# Designing a minibinder against Internalin-A

The target is a protein listed as Internalin-A from Gammaproteobacteria, and the sequence here may be just one domain. Its site combines an exposed strand with neighbouring loops and helices.

Target sequence: MDKFEIRDDENGVGKVLILKGSWSDHVLNYMLSNNIKALRLANSLGFKERDISFISKLTFLKSLEIYVWDATGLKSIESLPQLEVLGLQCKSQQKIDFFELFRFEGFFSYLV

Starting binder, 73 residues: MKQQLEMTYGNKVVIVEKSSSAINDNDLLTVYDGKVGEPPEYVKEMTLKEVKEEAQELVKEGRNVKLRKLKEQ

Initially, binder residues Val65, Leu67 and Lys69 pair backbone to backbone with target Leu88, Leu86 and Glu84, while the binder's helix rests on target Phe98. Each mutant is compared with the baseline, the best design so far. Residues belong to the binder unless marked as the target's. All structures and shifts in binding are a computer model's predictions, not measurements.

## 1. Position 60

What does serine in place of Lys60 do?

Prediction: Computed binding goes up, and this mutant becomes the baseline. The helix lysine only grazes target Gln94, and serine only grazes target Gln93. The benefit may be indirect: the binder repositions, Leu5 and Lys18 reach target Phe104, and Arg68 hydrogen-bonds to the backbone of target Asn11.

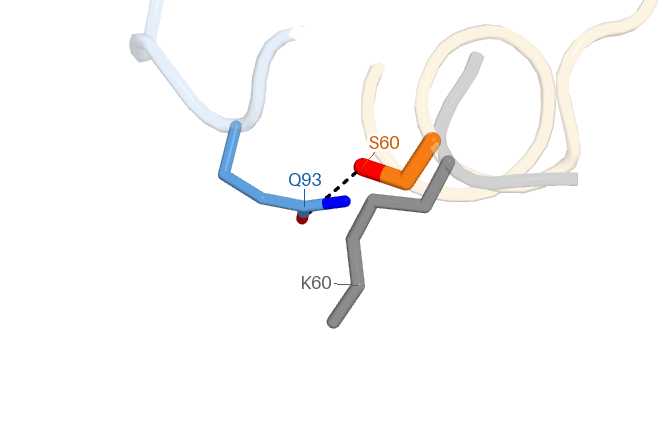
Serine in place of Lys60 near target Gln93, with the old binder laid onto the new pose; close-ups show old side chains gray, new ones orange and target residues blue. These views use one predicted model apiece and draw its polar contacts as dashes; the text goes by what most predictions agree on, which may be fewer bonds.

## 2. Position 57

How does arginine in place of Glu57 fare?

Prediction: Computed binding holds about level, so the baseline stays. Neither side chain makes lasting contact with the target from this helix position, which probably explains why reversing the charge matters so little.

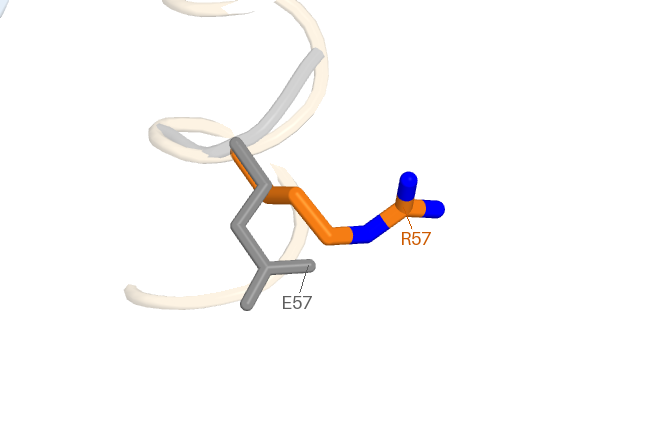
Arginine in place of Glu57, with no target residue near enough to draw.

## 3. Position 63

What happens with tyrosine in place of Arg63?

Prediction: Computed binding goes down sharply, and arginine stays. Both loop residues merely brush target Leu88 and Gln89, so local contacts do not explain the drop. Farther off, Leu5 trades target Phe102 and Phe104 for target Phe98, and Lys18 moves from target Phe104 to target Phe99.

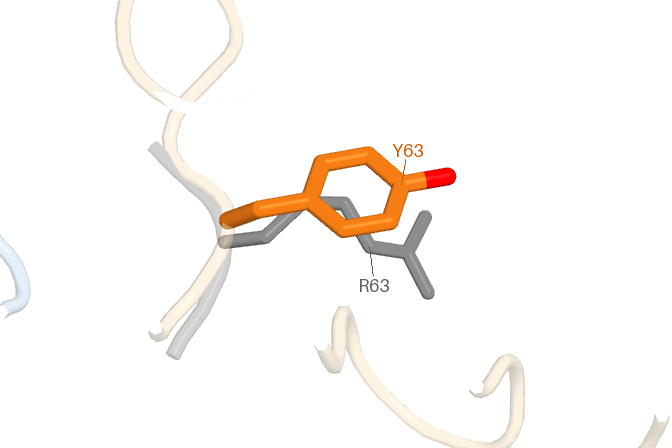
Tyrosine in place of Arg63, with no target residue close enough to show.

## 4. Position 56

What is the effect of proline in place of Gln56?

Prediction: Down goes computed binding, by a wide margin, leaving the baseline as it is. Glutamine hydrogen-bonds to the backbone of target Gln94, whereas proline makes no lasting contact and may also distort the helix. The binder shifts, and Leu5 and Lys18 lose target Phe104.

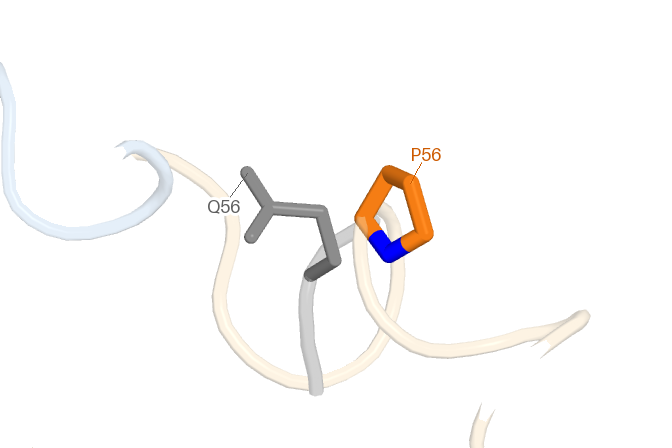
Proline in place of Gln56, with the old binder laid onto the new pose and no target residue in drawing range.

## 5. Position 5

How about phenylalanine in place of Leu5?

Prediction: Computed binding goes down, and leucine remains. From the first strand, leucine nestles against target Phe102 and Phe104. The larger ring lies against target Glu105 instead, a charged and presumably poorer partner for a nonpolar group.

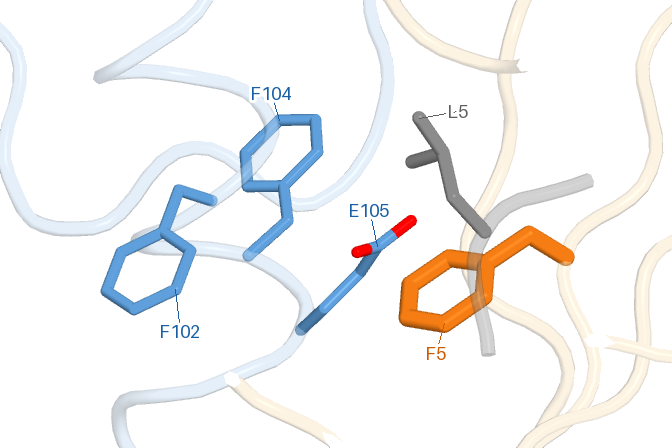
Phenylalanine in place of Leu5, with target Phe102, Phe104 and Glu105.

## 6. Position 67

What follows from methionine in place of Leu67?

Prediction: Computed binding is essentially unchanged, and the baseline stands. Both residues pair with the backbone of target Leu86 and touch target Leu86, Phe98 and Phe102. Methionine adds target Leu101, but Arg68 loses its bond to target Asn11. Either nonpolar chain seems to suit this spot.

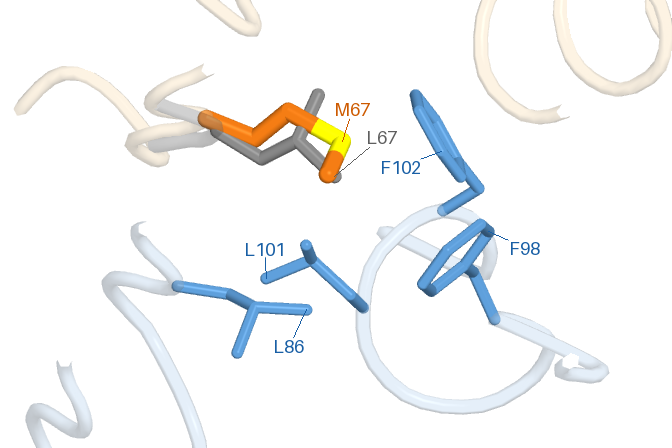
Methionine in place of Leu67, with target Leu86, Phe98, Leu101 and Phe102.

## 7. Position 3

What does arginine in place of Gln3 do?

Prediction: Computed binding goes up, making this the baseline. Glutamine, on the first strand, rests on target Phe104. Arginine lies against target Tyr110 and hydrogen-bonds to its backbone, perhaps thanks to its longer reach. The pose shifts, moving Leu5 from target Phe102 and Phe104 to target Phe107, Phe108 and Leu111.

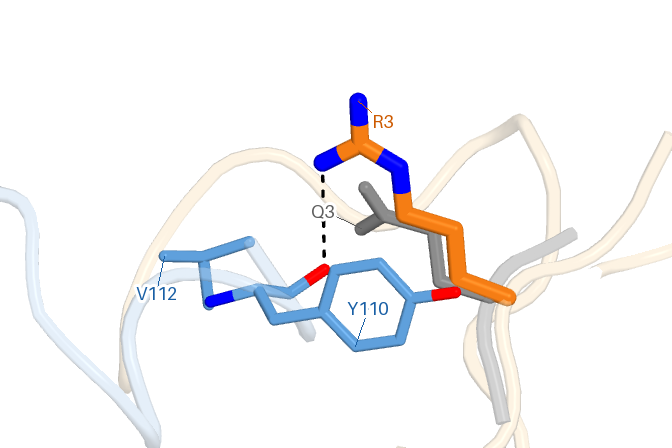
Arginine in place of Gln3 by target Tyr110 and Val112, with the old binder laid onto the new pose.

## 8. Position 56

How does asparagine in place of Gln56 fare?

Prediction: Computed binding goes up, and asparagine joins the baseline. In the current pose, glutamine leans on target Phe98. The shorter amide keeps that contact, adds target Lys95 and hydrogen-bonds to the backbone of target Ile96, plausibly anchoring the helix. The binder shifts: Arg3 leaves target Tyr110 for target Phe104, and Leu5 settles on target Leu101 and Phe102.

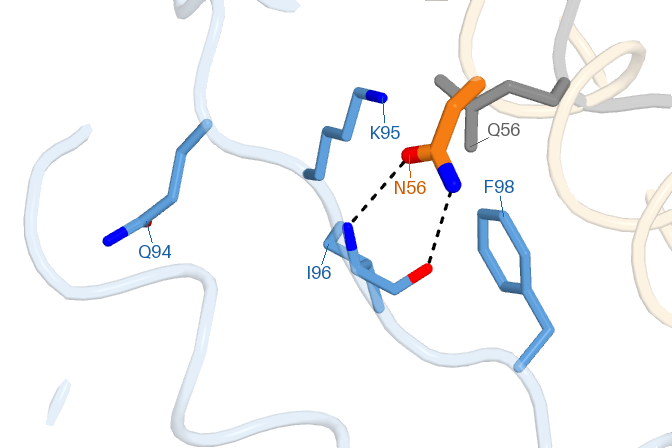
Asparagine in place of Gln56, with target Gln94, Lys95, Ile96 and Phe98.

## 9. Position 18

What happens with histidine in place of Lys18?

Prediction: There is a large drop in computed binding, so lysine stays. From the second strand, lysine lies along target Phe102 and Phe104 and hydrogen-bonds to the backbone of target Phe102. Histidine keeps no lasting contact, probably because its ring lacks lysine's reach and flexibility.

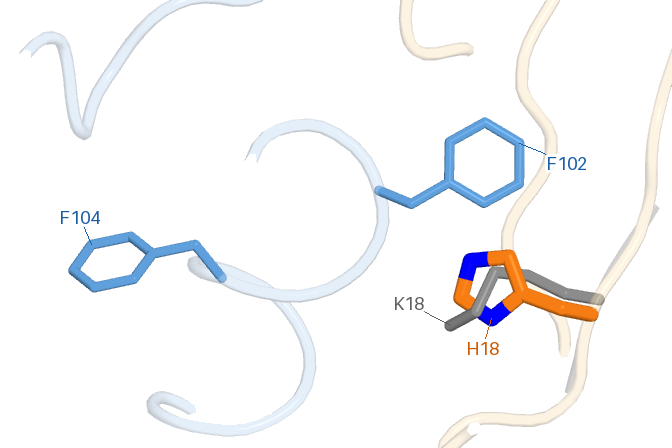
Histidine in place of Lys18, with target Phe102 and Phe104.

## 10. Positions 20 and 66

What comes of phenylalanine in place of Ser20 together with proline in place of Lys66?

Prediction: Computed binding goes far down, and neither change is kept. The model cannot place this mutant reliably. In the baseline, the loop residue Ser20 just brushes target Glu105, while Lys66 hydrogen-bonds to target Asn11, forms a salt bridge with target Glu65 and touches target Val85 and Gly87. Proline would forfeit those polar bonds and could disrupt the pairing strand, but neither change is tested alone.

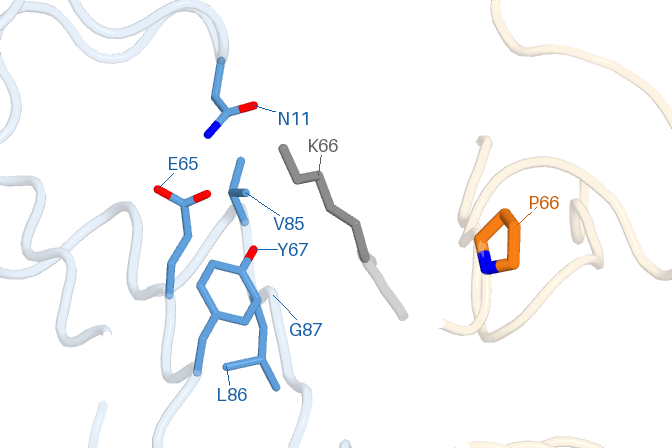
Proline in place of Lys66, laid onto the earlier design's pose, with target Asn11, Glu65, Tyr67, Val85, Leu86 and Gly87.

## 11. Position 29

What is the effect of alanine in place of Leu29?

Prediction: Computed binding goes down, and the baseline keeps leucine. Leucine reaches target Phe102 from the third strand, and alanine appears too short to do so. Val16 also loses that ring, and Lys18 loses its bond to the same residue's backbone; both now touch target Phe99.

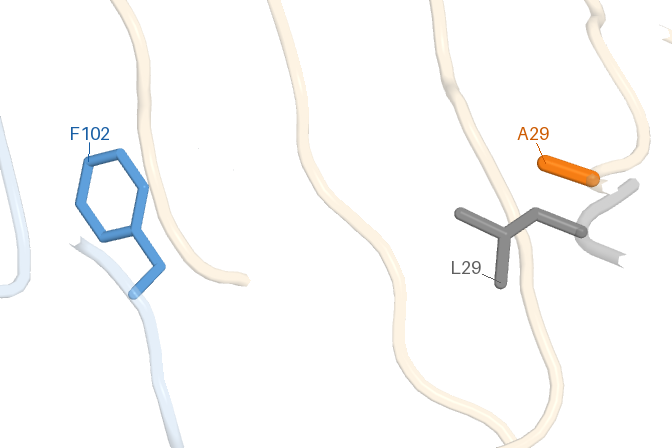
Alanine in place of Leu29, with target Phe102.

## 12. Positions 55 and 72

How about isoleucine in place of Ala55 along with proline in place of Glu72?

Prediction: Computed binding goes up, and both changes enter the baseline. On the helix, alanine touches target Phe98, while isoleucine spans target Phe98 and Phe102. In the loop, glutamate has no lasting partner, while proline meets target Phe108. Lys69 also gains target Phe107 and a bond to the backbone of target Leu83. Fuller nonpolar cover of the rings may help, though the credit cannot be divided.

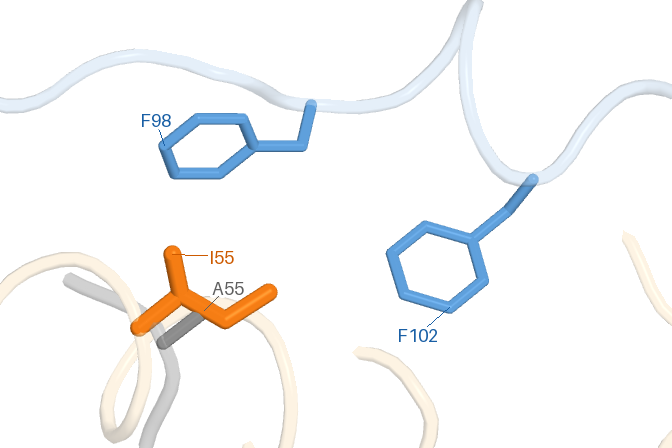
Isoleucine in place of Ala55, with target Phe98 and Phe102.

## 13. Position 56

What does isoleucine in place of Asn56 do?

Prediction: Computed binding goes down, so asparagine remains. Isoleucine touches target Phe98, Phe99 and Phe102, but cannot reproduce the side-chain bond to the backbone of target Ile96. The pose shifts, taking Leu5 and Val16 off target Phe102. Extra nonpolar contact here apparently does not replace the polar anchor.

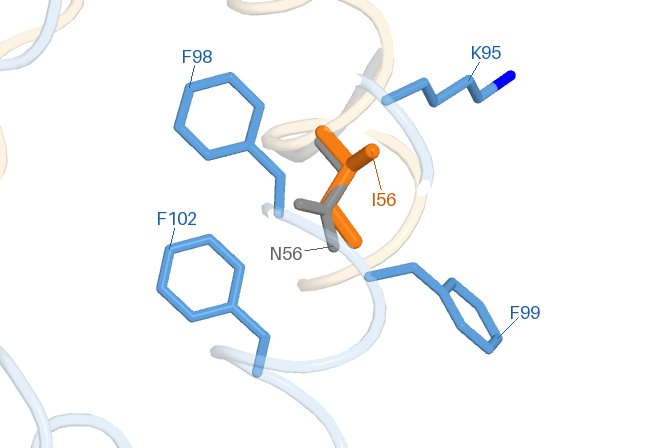
Isoleucine in place of Asn56 among target Lys95, Phe98, Phe99 and Phe102, with the old binder laid onto the new pose.

## 14. Position 56

What follows from aspartate in place of Asn56?

Prediction: Computed binding goes down steeply, and the baseline holds. Aspartate touches target Ile96 and Phe98, but the backbone bond disappears and the binder shifts off its pose. Though shaped like asparagine, aspartate lacks the amide's hydrogen-bond donor, and its charge may be unwelcome near target Asp97.

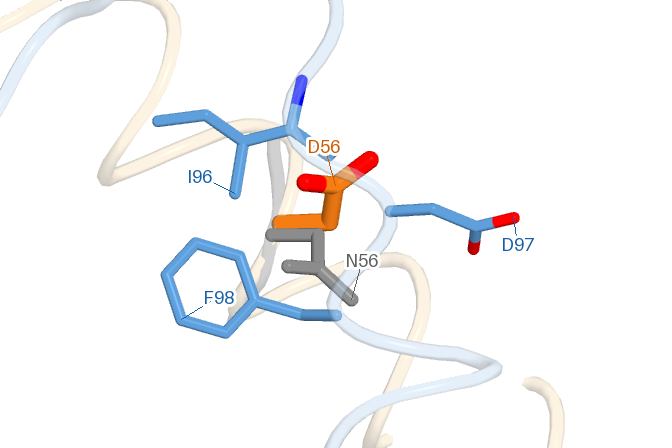
Aspartate in place of Asn56 near target Ile96, Asp97 and Phe98, with the old binder laid onto the new pose.

## 15. Positions 5 and 56

What happens with isoleucine in place of Leu5 plus phenylalanine in place of Asn56?

Prediction: The pair takes computed binding down and is dropped. Isoleucine keeps target Phe102 but swaps target Leu101 for target Phe104. Phenylalanine lies along target Gln93, Gln94 and Lys95, giving up target Phe98 and the bond to target Ile96. Lys18 also loses target Phe102. Losing the amide fits the other results at position 56, but either change could be responsible.

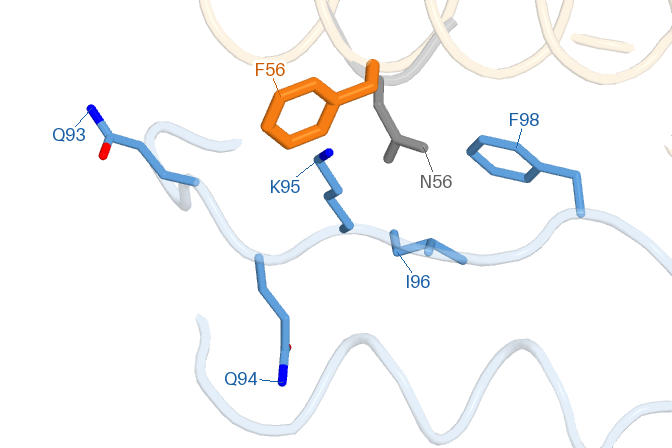
Phenylalanine in place of Asn56, with target Gln93, Gln94, Lys95, Ile96 and Phe98.

## 16. Position 68

How does lysine in place of Arg68 fare?

Prediction: Computed binding barely moves, and arginine stays. Both long, positive side chains rest on target Val85 from the pairing strand, so they seem interchangeable here.

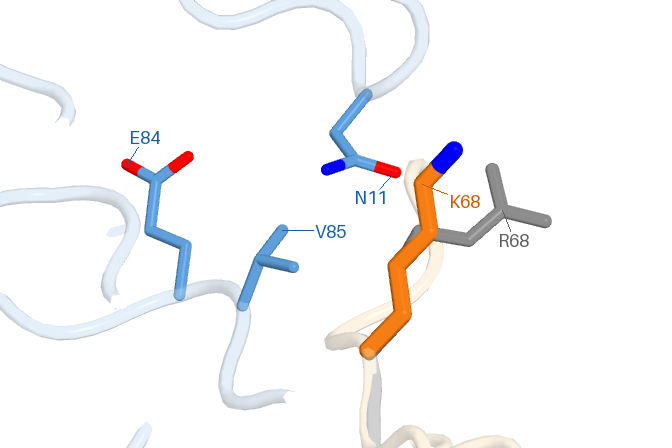
Lysine in place of Arg68, with target Asn11, Glu84 and Val85.

## What this target wants

The best design is mutant 12, which carries Arg3, Ile55, Asn56, Ser60 and Pro72. Its computed binding is far above the starting design's, and its interface is modelled with confidence.

Final sequence: MKRQLEMTYGNKVVIVEKSSSAINDNDLLTVYDGKVGEPPEYVKEMTLKEVKEEINELVSEGRNVKLRKLKPQ

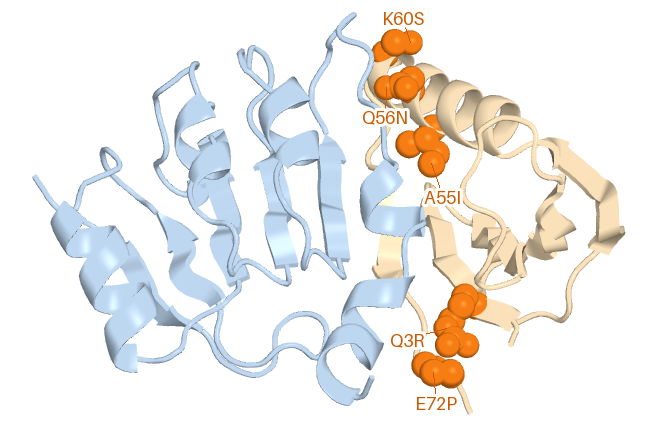
The whole final complex, with the target pale blue, the binder pale orange and side chains that differ from the start as orange spheres.

The predictions favor an intact strand at positions 65 to 69, paired with target Glu84, Leu86 and Leu88, with leucine or methionine at 67. They also favor aliphatic side chains around target Phe98 and Phe102: Leu5, Val16, Leu29, Leu48, Val51 and Ile55. Ile55 and Pro72, which covers target Phe108, are supported only as a pair.

Polar groups do best where they can reach the target's backbone, as lysine does at 18 and 69 and the short, neutral amide of asparagine does at 56. Arginine is preferred to glutamine at 3, and serine to lysine at 60. Position 57 tolerates a charge reversal, and 68 takes arginine or lysine.

The predictions argue against proline, aspartate or isoleucine at 56, phenylalanine at 5, histidine at 18, alanine at 29 and tyrosine at 63. They also disfavor two pairs: phenylalanine at 20 with proline at 66, and isoleucine at 5 with phenylalanine at 56.